# Fitting a helical minibinder to a DUF3127 protein

The surface this binder covers is a patch of strands and loops, where exposed aromatic rings lie among positively charged side chains. It belongs to a DUF3127 domain-containing protein from Planctomycetia. All structures and binding changes here are computer predictions, not lab measurements.

Target: MSDSTVSGQVLLIEPVRSFGQSGFRKRLVVIQQARGKTTNYVPLDFVGDACSSVDDLREGDVIRVTYRLSGRRWQRDETAEVRYFLSVEALSFDFVEDARPPARPSGGSERRASRNAQTADSPF

Starting binder, 86 residues: SRYIKERILETLEELKEKQSGEYAQVIEDFYNFIKSLPDEELSKFKEDLEDFIIQTFLDYADYNGVDESIEKEVINKLLDLIEELN

Predicted structure:
Amino acid sequence: MSDSTVSGQVLLIEPVRSFGQSGFRKRLVVIQQARGKTTNYVPLDFVGDACSSVDDLREGDVIRVTYRLSGRRWQRDETAEVRYFLSVEALSFDFVEDARPPARPSGGSERRASRNAQTADSPF
Amino acid sequence: SRYIKERILETLEELKEKQSGEYAQVIEDFYNFIKSLPDEELSKFKEDLEDFIIQTFLDYADYNGVDESIEKEVINKLLDLIEELN
């Protein structure tokens, strides 16, 4: 299966935004990933019906997101400079179970991936 | 800022008054969207505001299947406004 996925910890969940009478909806979720001494931030756009799935998310959750790249091309007129825009469109996600917490327990804000766990449940 | 939001809304009202049908509906939908935003969301540098307008409207147009010529006309009027204000 050639699905594109990206994993990270939810850092930010913005409110849904609605546009027009057709019910177009968009919601930003940013996940973060540790990259050695730096942090990588991945903004994800949940659009349309996918916005409701975000209601299950909380900051701190660790998720694996199935996504596609959404590219746009804009040119004012045939003589103008062409602009390109890229966004990461989130199609779905699964909760990632932690392997094990550190010796100090957390506040319990994490969620388990109960559906897809075929092996031992992990508190990480 | 307060001024940029009011100017965008004013421009959209003027555009709507000259139009009917699908074009007027597109303009009204965008008007309501901009009106719903906190003023600080529109407090961006010129290029960032332009990108915001372009991307937002392209998303709307794709979702609703709006004719490309309507899409370009509305966006270009807003870009003209942003250029005048800066």

The target's strands carry K26, R72, W74, R83 and F85, while its loops supply R76 and the stretch from R17 to F24. The binder meets them mainly with helices 2, 3 and 4. Each candidate is made from the best design so far and compared with it.

## 1. F30D/F52M

Problem: What happens with F30D/F52M, which replaces phenylalanines in helices 2 and 3?

Solution: Predicted affinity falls sharply, and the starting design stays. Binder F30 rests against target F19, while binder F52 only grazes target R17. The candidate cannot be placed reliably. Putting a charge against an aromatic ring is a plausible cost, though either swap could contribute.

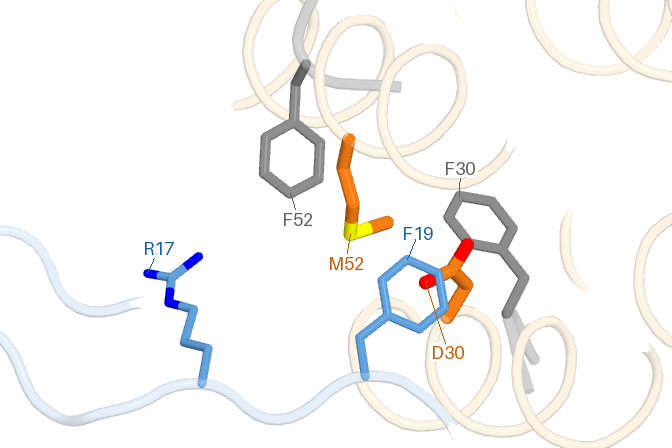
F30D/F52M overlaid on the earlier pose, with old side chains gray, new ones orange, and target R17 and F19 blue. Dashes in these pictures mark polar contacts in a single prediction; some don't hold up in repeat predictions, and the text doesn't count them.

## 2. F45K/D59E

Problem: How does F45K/D59E fare, with a lysine in a loop and a longer acid in helix 3?

Solution: Predicted affinity rises, and both swaps carry forward. Binder D59 touches target F24 and forms salt bridges with K26 and R72. E59 keeps the K26 bridge and reaches target R17 and F19 instead, while binder Y63 and N64 also gain contacts with that loop. Position 45 has no stable contact either way, so the acid's extra reach is the likelier, though unproven, explanation.

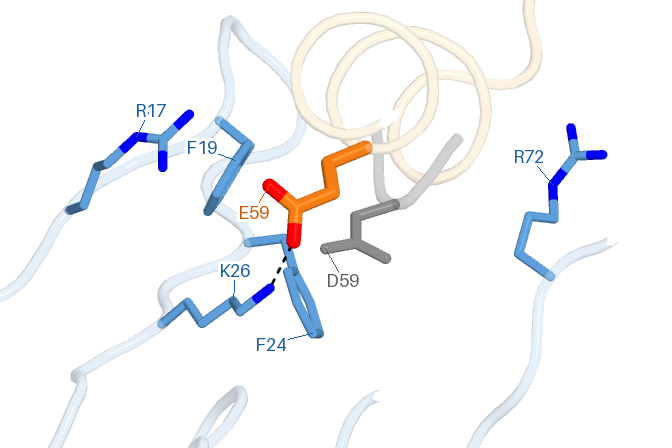
D59E beside target R17, F19, F24, K26 and R72.

## 3. F33Y/Y63R

Problem: What does F33Y/Y63R do by adding a hydroxyl to helix 2 and a positive charge to helix 3?

Solution: The calculation disfavors it, so neither swap is kept. Binder residue 33 moves from target R17 to F19 as the pose shifts. Binder Y63 lies against target F19 and F24, whereas R63 retains only F24 of the two. It pairs with target E89 but also approaches R72, where repulsion may offset that gain.

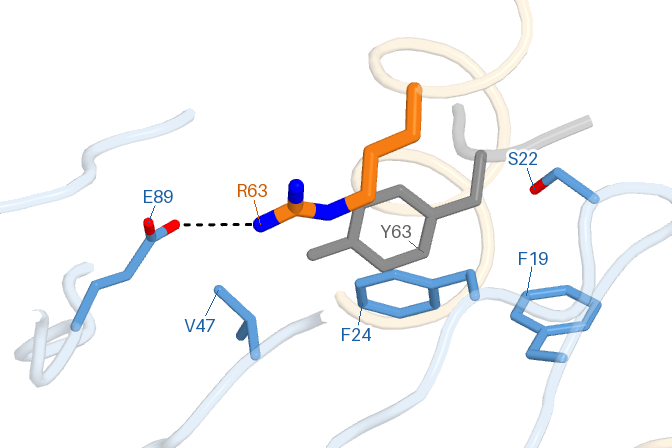
Y63R with target F19, S22, F24, V47 and E89.

## 4. I75M/L79Q

Problem: How does helix 4 respond to I75M/L79Q?

Solution: The predicted effect is negative, and the candidate is dropped. Binder I75 and L79 both touch target W74. M75 still does, while Q79 hydrogen-bonds to it and leans on target R76. That bond may be a poor substitute for nonpolar packing. Farther away, binder E59, Y63 and N64 lose contacts with target F19.

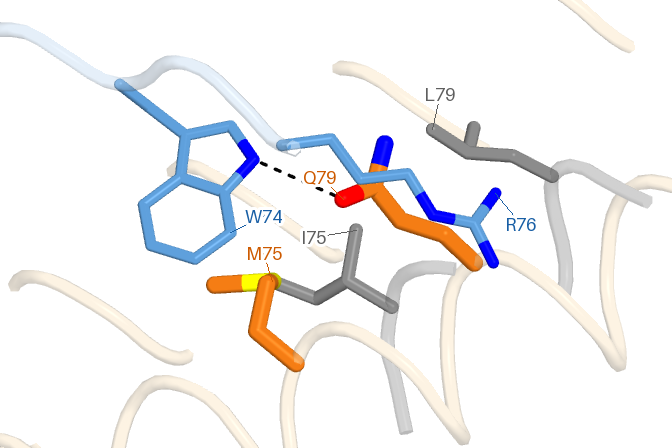
I75M/L79Q beside target W74 and R76.

## 5. Y60K/L79E

Problem: What follows when Y60K/L79E puts charges into helices 3 and 4?

Solution: By the model, this candidate is far less likely to bind, and it is set aside. Binder Y60 sits against target F19; K60 stays there and adds hydrogen bonds to the F19 backbone and S22. Binder residue 79 leaves target W74 for salt bridges with R76 and R83. The new polar links apparently cannot replace good cover for the two rings.

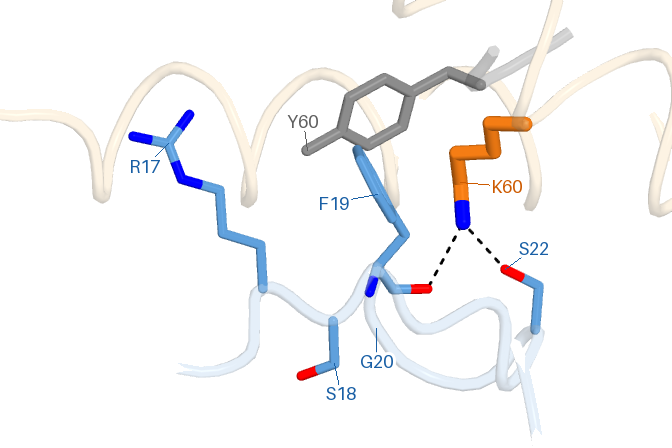
Y60K with target R17, S18, F19, G20 and S22.

## 6. F33Y/I75N

Problem: What about F33Y/I75N, which makes helices 2 and 4 more polar?

Solution: The calculation favors it, making it the best design so far. Binder residue 33 still touches target R17, and binder residue 75 still touches target W74, so their own contacts do not explain the gain. New hydrogen bonds elsewhere may help: binder Y63 to target S22, binder K72 to the target Q75 backbone, and binder E71 to target W74, replacing its salt bridge with R72.

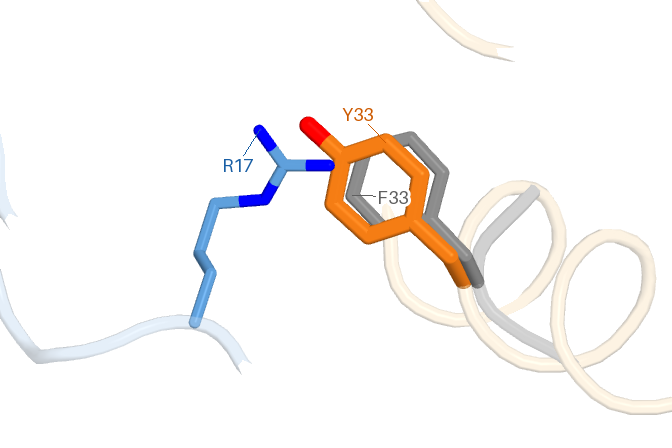
F33Y next to target R17.

## 7. E50L/D62G

Problem: What is the effect of E50L/D62G, which removes two acids from helix 3?

Solution: Predicted affinity is much lower, so both acids stay. Binder E50 pairs with target R83, and binder D62 with target R72. The candidate has no dependable pose, but neither replacement can form a salt bridge, and glycine may also loosen the helix.

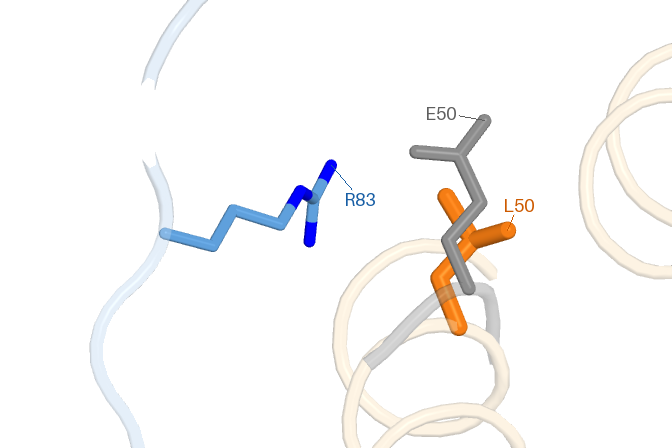
E50L next to target R83.

## 8. D29Q/D62W

Problem: Where does D29Q/D62W lead, with an amide in helix 2 and a large ring in helix 3?

Solution: It is strongly disfavored by the calculation and discarded. Binder D29 lies against target G20, and binder D62 offsets the charge of target R72. The new contacts are too uncertain to read. Losing the acid at 62 is again a suspect, although that change is never tested alone.

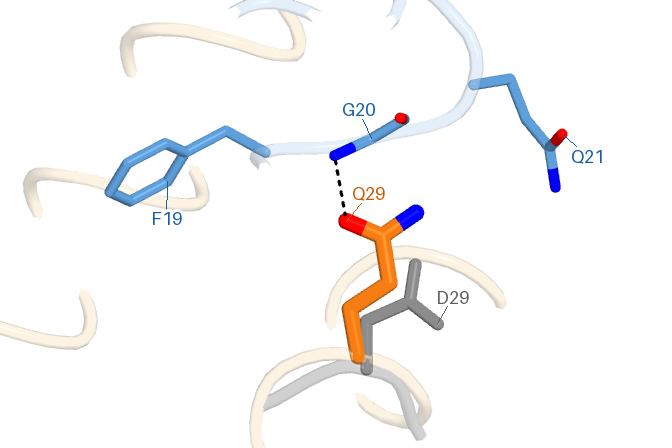
D29Q with target F19, G20 and Q21.

## 9. E50D/N76D

Problem: How does E50D/N76D do, shortening an acid in helix 3 and adding one to helix 4?

Solution: Predicted affinity falls, and neither swap survives. Binder D50 preserves the salt bridge to target R83. Binder N76 holds target R76 through packing and backbone hydrogen bonds, which D76 exchanges for a salt bridge. The amide's fit may matter more than charge pairing here. Binder K72 also slips off target W74.

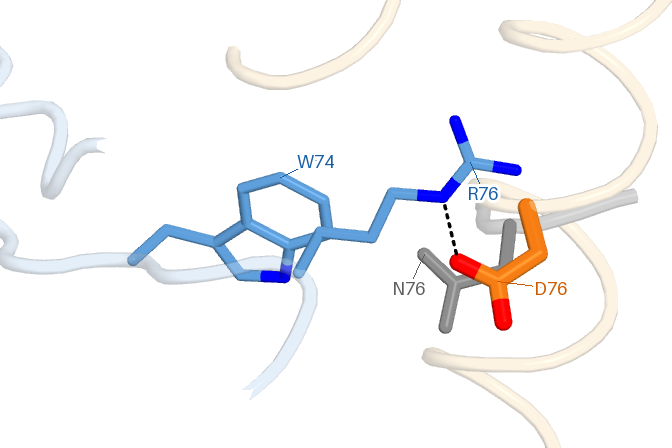
N76D beside target W74 and R76.

## 10. L58Q/N76P

Problem: What comes of L58Q/N76P in helices 3 and 4?

Solution: The model rates it less likely to bind, so it goes no further. Binder L58 nestles among target R72, W74 and F85. Q58 keeps R72 and bonds to the target R73 backbone, but loses both rings. Binder P76 touches target W74 and gives up asparagine's bonds to R76. Either loss could matter, as could proline's strain on a helix.

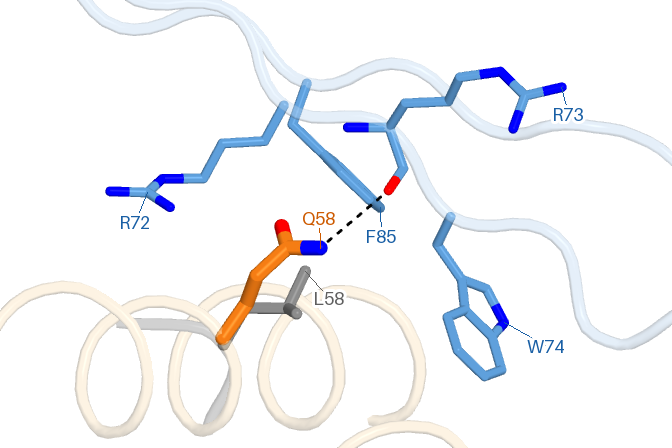
L58Q among target R72, R73, W74 and F85.

## 11. Q25R/D29N

Problem: What if Q25R/D29N makes helix 2 more positive?

Solution: The predicted effect is strongly negative, and the swaps are left behind. Binder Q25 and D29 touch target Q21 and G20, respectively. No trustworthy placement emerges afterward. Extra positive charge may be unwelcome near this arginine-rich surface.

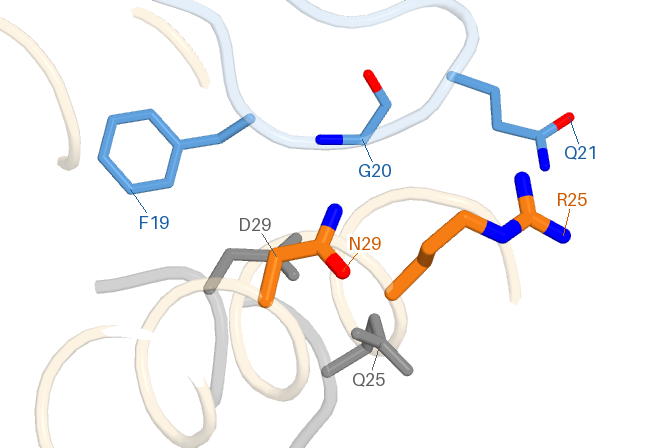
Q25R/D29N with target F19, G20 and Q21.

## 12. T56A/L79Y

Problem: How does T56A/L79Y fare, with less bulk in helix 3 and more in helix 4?

Solution: Predicted affinity is lower, and the best design so far stands. Binder residue 56 only brushes the target in either form. Binder Y79 keeps leucine's contact with target W74 and adds R76, but the binder shifts and its L58 loses W74. The larger ring may disturb the neighboring fit.

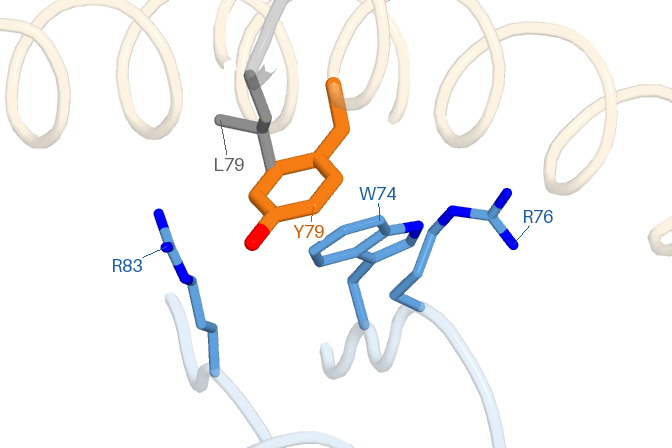
L79Y beside target W74, R76 and R83.

## 13. E47Y/L58F

Problem: What do two new aromatic rings in helix 3, E47Y/L58F, bring?

Solution: Predicted affinity drops steeply, so neither is retained. Binder E47 merely skims target R83, whereas binder L58 sits among target R72, W74 and F85. Crowding at 58 is a reasonable guess, but the candidate's position is too uncertain to confirm it.

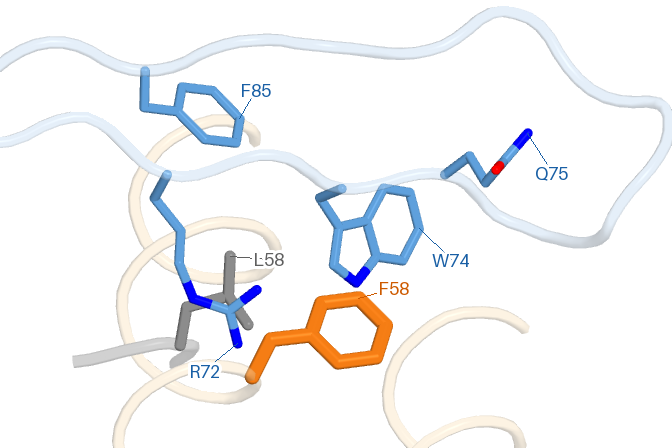
L58F overlaid on the earlier pose, with target R72, W74, Q75 and F85.

## 14. L58F/E71D

Problem: What happens when the same phenylalanine joins a shorter acid in helix 4, as L58F/E71D?

Solution: This too is heavily disfavored by the calculation and dropped. Binder F58 touches the same three target residues as leucine, but the pose moves and contacts with target F19, G20 and Q21 are lost. Binder D71 also lacks glutamate's hydrogen bond to target W74. Two poor results cast suspicion on L58F without isolating it.

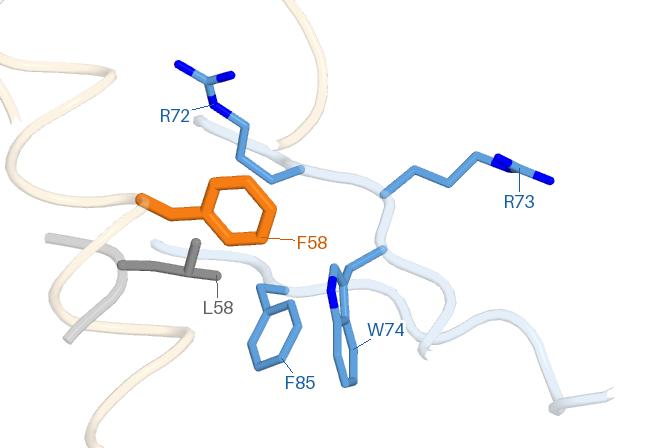
L58F among target R72, R73, W74 and F85.

## 15. E59R/Y63F

Problem: How does helix 3 take E59R/Y63F, which reverses a charge and removes a hydroxyl?

Solution: Binding becomes far less likely, by the model, and both swaps are rejected. Binder E59 pairs with target K26 and touches F19, while binder Y63 covers target F19 and F24. No reliable arrangement is found for the candidate. Repulsion between the new arginine and target K26 is a plausible cause.

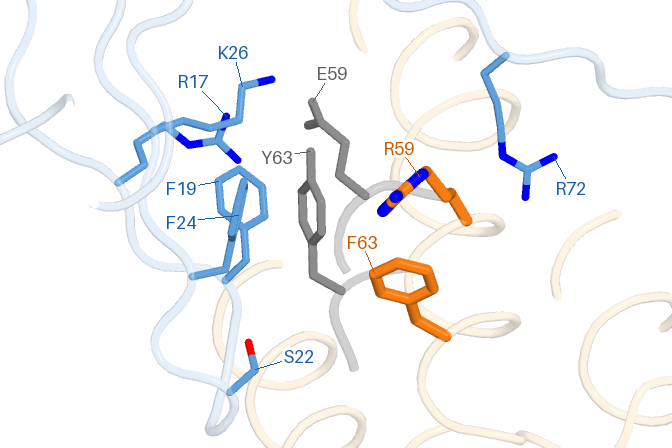
E59R/Y63F overlaid on the earlier pose, with target R17, F19, S22, F24, K26 and R72.

## 16. E59W/Y63H

Problem: What does E59W/Y63H do at the same two positions?

Solution: Predicted affinity is far lower, leaving E59 and Y63 in place. The new contacts cannot be resolved with confidence. Tryptophan cannot replace the salt bridge to target K26, and the smaller, more polar histidine may cover target F19 and F24 less well.

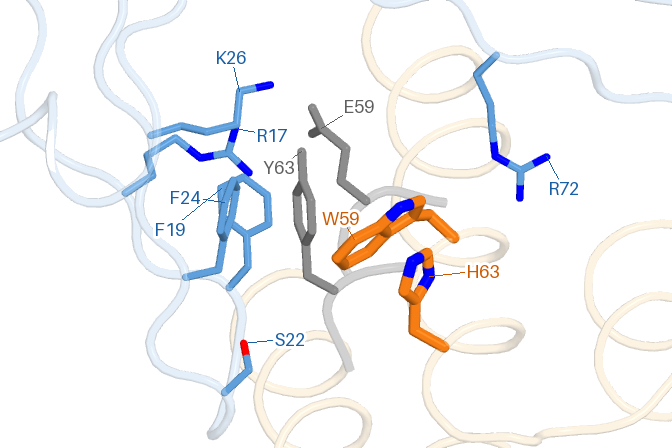
E59W/Y63H overlaid on the earlier pose, with target R17, F19, S22, F24, K26 and R72.

## What this target wants

The overall best is candidate 6, carrying F33Y/F45K/D59E/I75N. Its predicted affinity is far higher than the starting design's, and its interface is modelled with confidence.

Final binder: SRYIKERILETLEELKEKQSGEYAQVIEDFYNYIKSLPDEELSKKKEDLEDFIIQTFLEYADYNGVDESIEKEVNNKLLDLIEELN

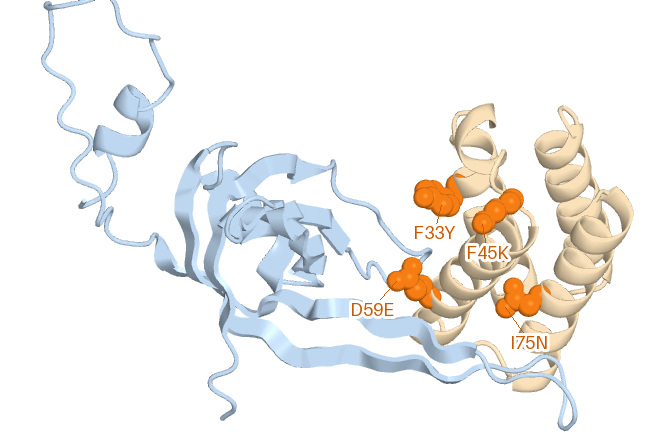
The final complex, with the target pale blue, the binder pale orange and side chains that differ from the start as orange spheres.

The predictions favor acids facing the target's positive charges: binder E50 and D51 at target R83, E59 at K26, D62 at R72, and D80 at R76. At binder position 59, the longer glutamate appears preferable. An extra salt bridge is no guarantee, however, as candidates carrying N76D or L79E show.

They also favor closely fitted cover for the target's rings. Binder Y60 and Y63 meet target F19, with binder N64 hydrogen-bonding to the same loop. Binder I54 and L58 span target W74 and F85, and binder L79 adds to the packing on W74. Polar side chains fit nearby, including binder E71 and N75 at target W74 and binder N76 at target R76.

Because the swaps come in pairs, lessons about single positions remain inferences. With that caution, the predictions argue against stripping acids from the binder's contact face, adding positive charge opposite the target's F19 loop, or replacing binder leucines 58 and 79 with polar or bulkier side chains.